Interviewer: The target is a MarR family transcriptional regulator from Corallococcus: MRRPTSITSPSESEVRSEGKDEAADEKAMMERLLQEGDQSTPDSRRFMGLIRELAHFRSLRDPLASLCDDMRLTPTQVHALGWLGMDGPIQVGVLAQRIGITKKTITGVVDRLEDMGMVERGRDAEDRRAVTAKLTDRGCEIYKVIQLMTDAGIRRLMGLLPEDDREALFGIIERMLARMKASAPQR

The starting binder is a 67-residue minibinder: RFRRFFGSDDDDDDDDDEFFDDLFDDFGFLLLFLMMRLIRYLEKNGNIRAAKELLVFYKLFFRLFRR

Where do they meet?

Designer: The binder's second and third helices cover a largely hydrophobic target surface around L64, P75, H79 and W83, bordered by charged D87, R98 and D151. Every structure and outcome here is computed, not measured.

Interviewer: Take binder edits R37K and F62E. Is predicted binding stronger or weaker?

Designer: Weaker, with no reliable pose. R37 originally forms a salt bridge with target D151, while F62 rests against target P75, T76, H79 and I99. Glutamate probably suits that patch poorly, though lysine's shorter reach could also matter.

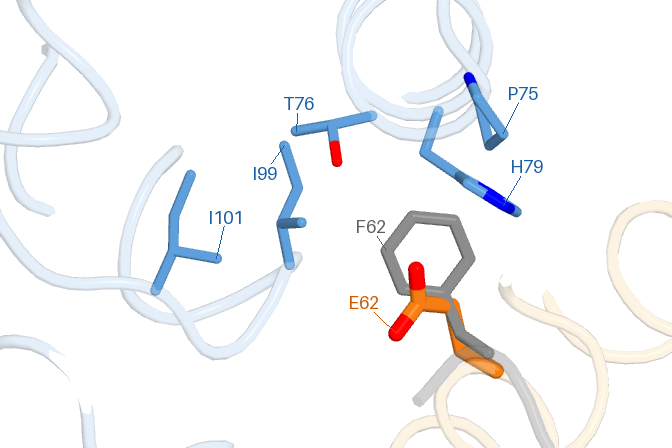
F62E beside target P75, T76, H79 and I99, with the old side chain gray, the new orange and target residues blue. The close-ups each come from a single predicted structure, whose polar contacts are dashed; some don't hold up in repeat predictions, and the text doesn't count them.

Interviewer: Are A51F and F62W harmful or helpful to the modelled complex?

Designer: Harmful; its arrangement becomes uncertain. Tryptophan may be too bulky for F62's niche, but A51, which lacks steady target contact, also grows and could disturb the binder's fold.

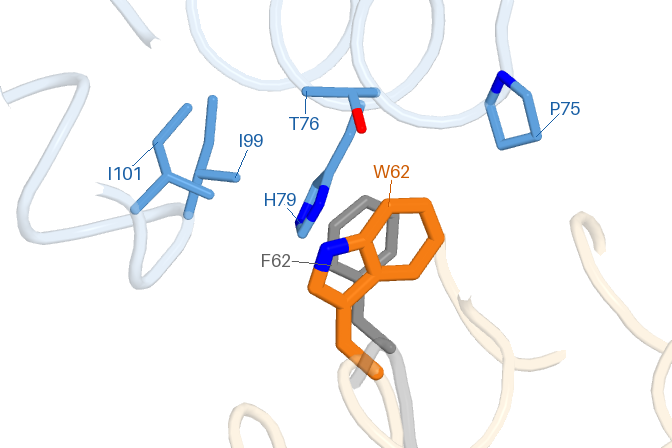
F62W with target P75, T76, H79 and I99.

Interviewer: Is the expected effect of F29L and K59M on affinity positive, negative or null?

Designer: Negative, and no dependable pose emerges. F29 nestles among target L64, A65, C68, P75 and H79, a space leucine may underfill. Methionine also lacks K59's side-chain hydrogen bond donor for the target Q97 backbone. Either could be responsible.

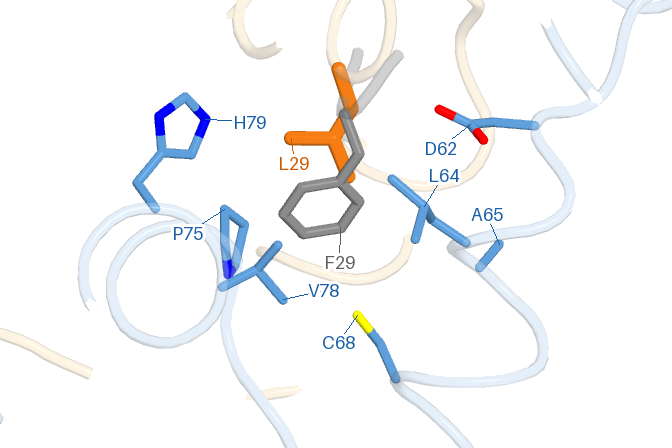
F29L among target L64, A65, C68, P75 and H79.

Interviewer: Does F19S with R63A make predicted binding stronger or weaker?

Designer: Neither; about equal. F19 and R63 only graze target H56 and G100 respectively, so there seems little to lose. The pose shifts, bringing binder L23 against target I51.

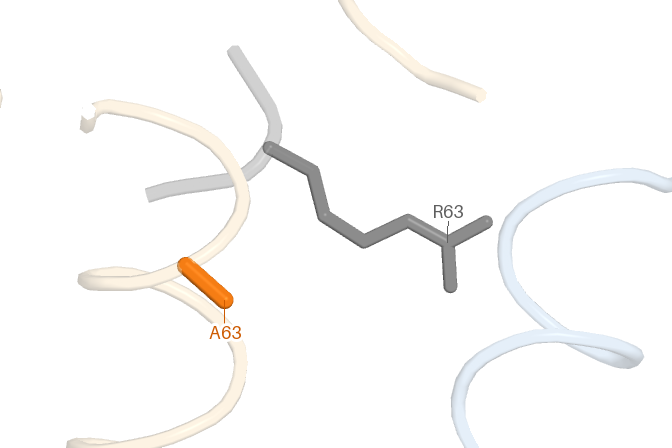
R63A, with the old binder overlaid on the new pose and no target residue near enough to draw.

Interviewer: Do F19H and F33N harm or help the modelled complex?

Designer: Neither, roughly. H19 finds no steady partner. F33 sits among target L64, V78, H79, G82 and I146, whereas asparagine touches just T150 in a shifted pose. The contacts don't explain why losing that ring costs so little.

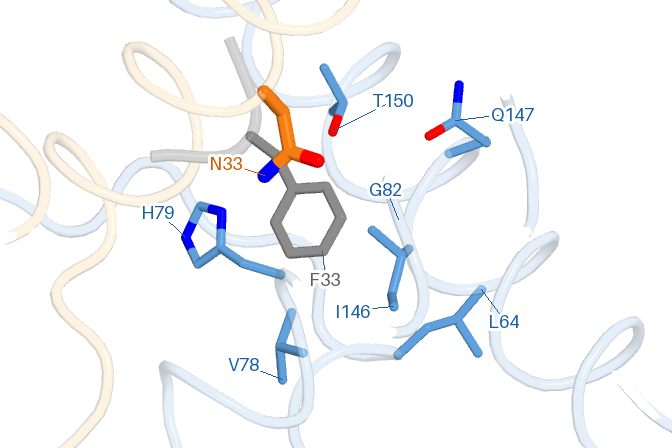
F33N with target L64, V78, H79, I146 and T150.

Interviewer: What is the predicted effect of K59D and R63M on affinity?

Designer: Negative, leaving the pose unresolved. Since position 63 tolerates alanine, suspicion falls on aspartate, which cannot donate K59's hydrogen bond to the target Q97 backbone. That remains an inference.

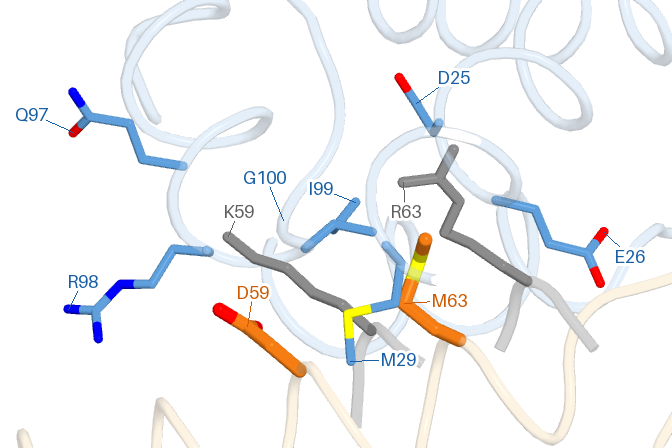
K59D and R63M near target E26, Q97 and G100.

Interviewer: Should the candidate with M36E and L55M bind more strongly or weakly?

Designer: More weakly, by prediction, with no trustworthy placement. M36 lies against target H79, G82, W83 and M86, and L55 also leans on W83. Burying a charge there is plausibly costly, though the edits aren't separated.

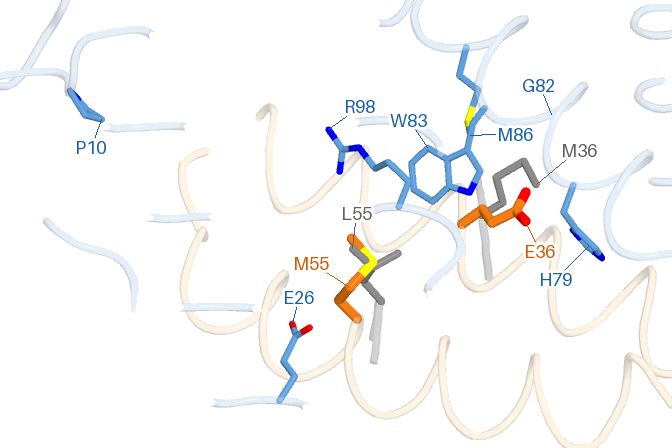
M36E and L55M around target H79, W83 and M86.

Interviewer: Are F27Y and L32E predicted to harm or help?

Designer: They are roughly neutral. Y27 keeps target L60 and hydrogen-bonds to the F57 backbone, but loses L54 and L157. E32 retains leucine's contact with target H79 and adds a hydrogen bond. The pose moves, and polar gains may offset lost packing.

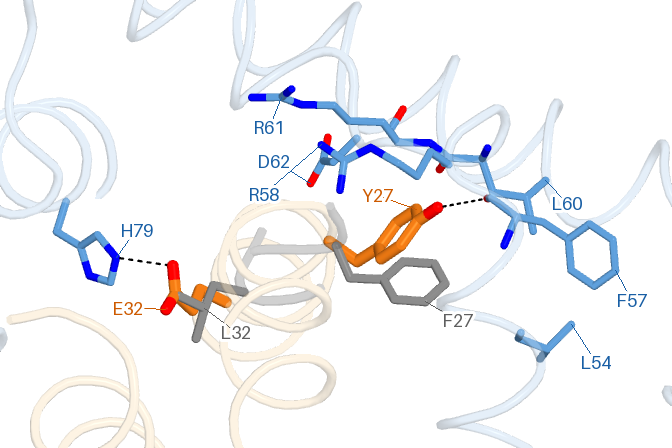
F27Y and L32E with target L54, F57, L60 and H79.

Interviewer: For D22F and R63Q, is the computed affinity effect positive, negative or null?

Designer: Essentially null. Position 22 goes from no steady contact to touching target L54 and A55, and Q63 hydrogen-bonds to the target G100 backbone. However, the pose shifts and binder R40 leaves target M86.

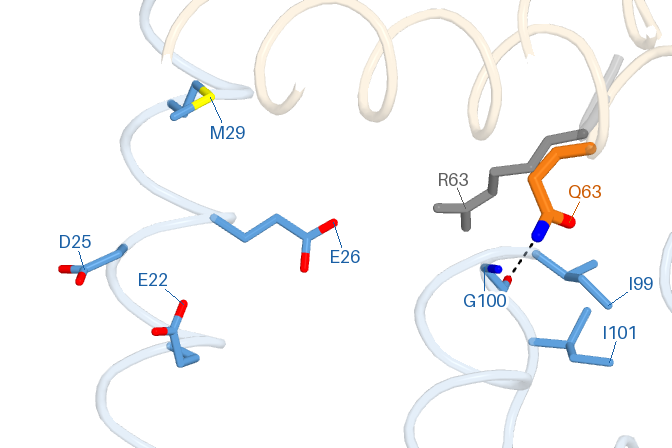
R63Q near target I99, G100 and I101.

Interviewer: With F5Q and D26N, is predicted binding stronger or weaker?

Designer: Stronger, so this candidate replaces the start as the current lead. Position 5 has no steady target contact either way. D26 only brushes target R61 and D62, but N26 hydrogen-bonds to the backbone of A55, F57, R61 and D62 and rests on L60. Its amide can donate hydrogen bonds where aspartate cannot, making it the likelier cause. In the shifted pose, binder D16 also pairs with target R52.

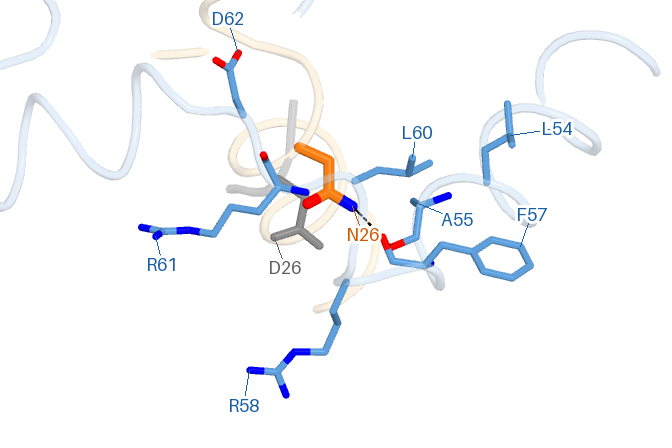
D26N beside target A55, F57, L60, R61 and D62.

Interviewer: Are L23K and L34V harmful or helpful to that modelled complex?

Designer: Neither, really. Position 23 stays marginal, while valine reaches target I154, which L34 no longer steadily touches. The binder repositions, losing its D16 bridge and F19's packing against target I51 and R52.

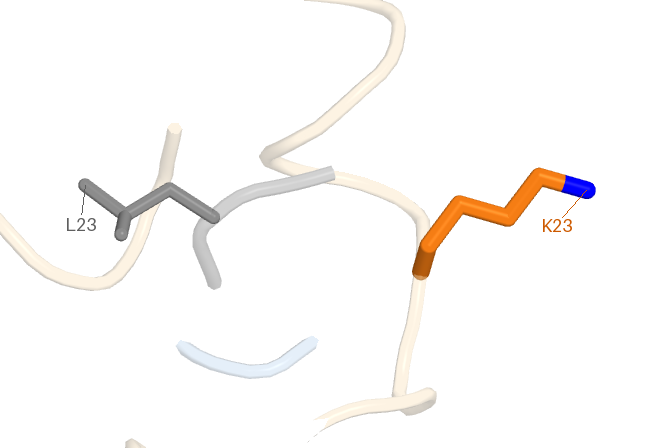
L23K, with the old binder overlaid on the new pose and no target residue within drawing range.

Interviewer: How are F29Y and K59Q expected to affect affinity?

Designer: Positively; both enter the current lead. Tyrosine preserves most of phenylalanine's packing and the backbone bond to target D62. Q59 gives up lysine's salt bridge with target E26, but hydrogen-bonds to the backbone of R98 as well as Q97 and adds contact with I99. That closer fit may help, though neither edit is isolated.

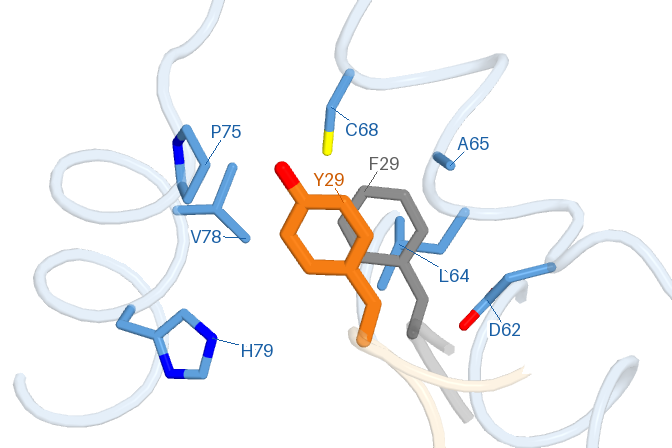
F29Y among target D62, L64, C68, P75 and V78.

Interviewer: Do R40K and V56E strengthen or weaken predicted binding?

Designer: They strengthen it, and both join the current lead. K40 keeps arginine's salt bridge with target D87 and adds packing against W83 and M86, though it remains near the like-charged R98. The slimmer side chain may fit better. Position 56 has no steady target contact before or after, but could contribute indirectly.

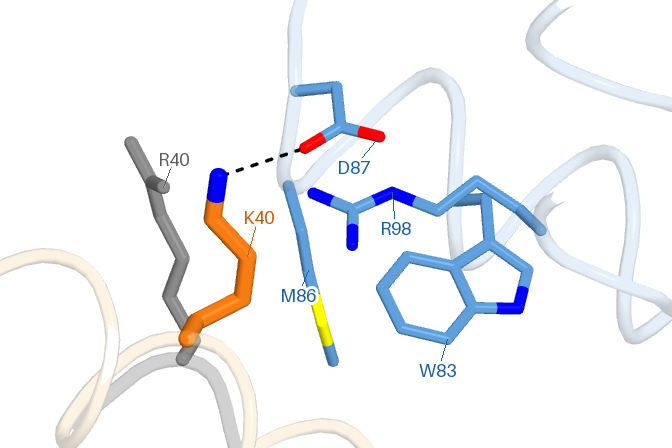
R40K with target W83, M86, D87 and R98.

Interviewer: Do I48A and L64V harm or help the predicted complex?

Designer: They make little difference. Neither residue at 48 steadily contacts the target. Shortening binder L64 trades packing on target M30 for a glancing touch of E26, suggesting that packing is dispensable.

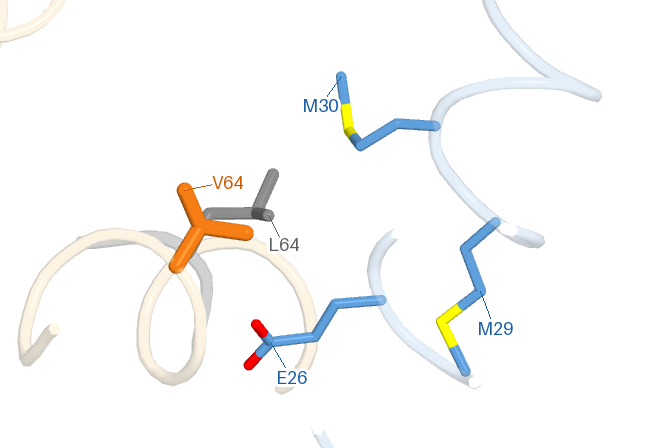
L64V near target E26, M29 and M30.

Interviewer: Is the predicted affinity effect of R63E and R66E positive, negative or null?

Designer: About null. Both arginines only skim the target. As the pose shifts, E63 has no steady contact and E66 hydrogen-bonds to target T76. This edge apparently tolerates either charge.

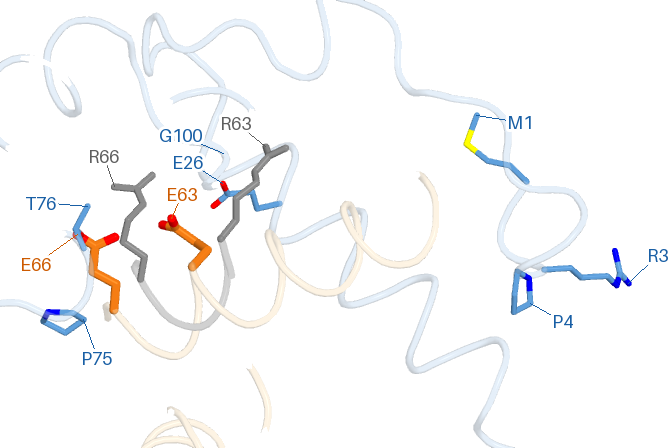
R63E and R66E near target E26, T76 and G100.

Interviewer: Which design comes out best overall?

Designer: The one carrying F5Q, D26N, F29Y, R40K, V56E and K59Q, predicted to bind far better than the start, with a confidently modelled interface: RFRRQFGSDDDDDDDDDEFFDDLFDNFGYLLLFLMMRLIKYLEKNGNIRAAKELLEFYQLFFRLFRR

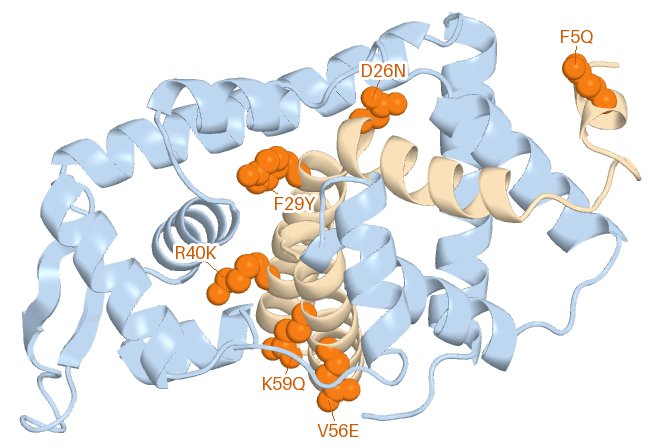
The final complex, with the target pale blue, the binder pale orange and changed side chains as orange spheres.

Interviewer: What does this target want from a binder?

Designer: The predictions favor aromatic rings at binder 29 and 62 around target P75, with hydrophobic L30 near L157 and M36 and L55 against W83. Binder Y58 hydrogen-bonds to target H79 and W83. F33 fills a pocket too, although it appears replaceable.

They also favor neutral amides at binder 26 and 59 to engage exposed target backbone, arginine at 37 facing target D151, and lysine at 40 facing D87. Binder positions 19 and 63 look permissive.

They argue against acids at binder 36, 59 and 62, leucine at 29 and tryptophan at 62, though each warning comes from a paired edit.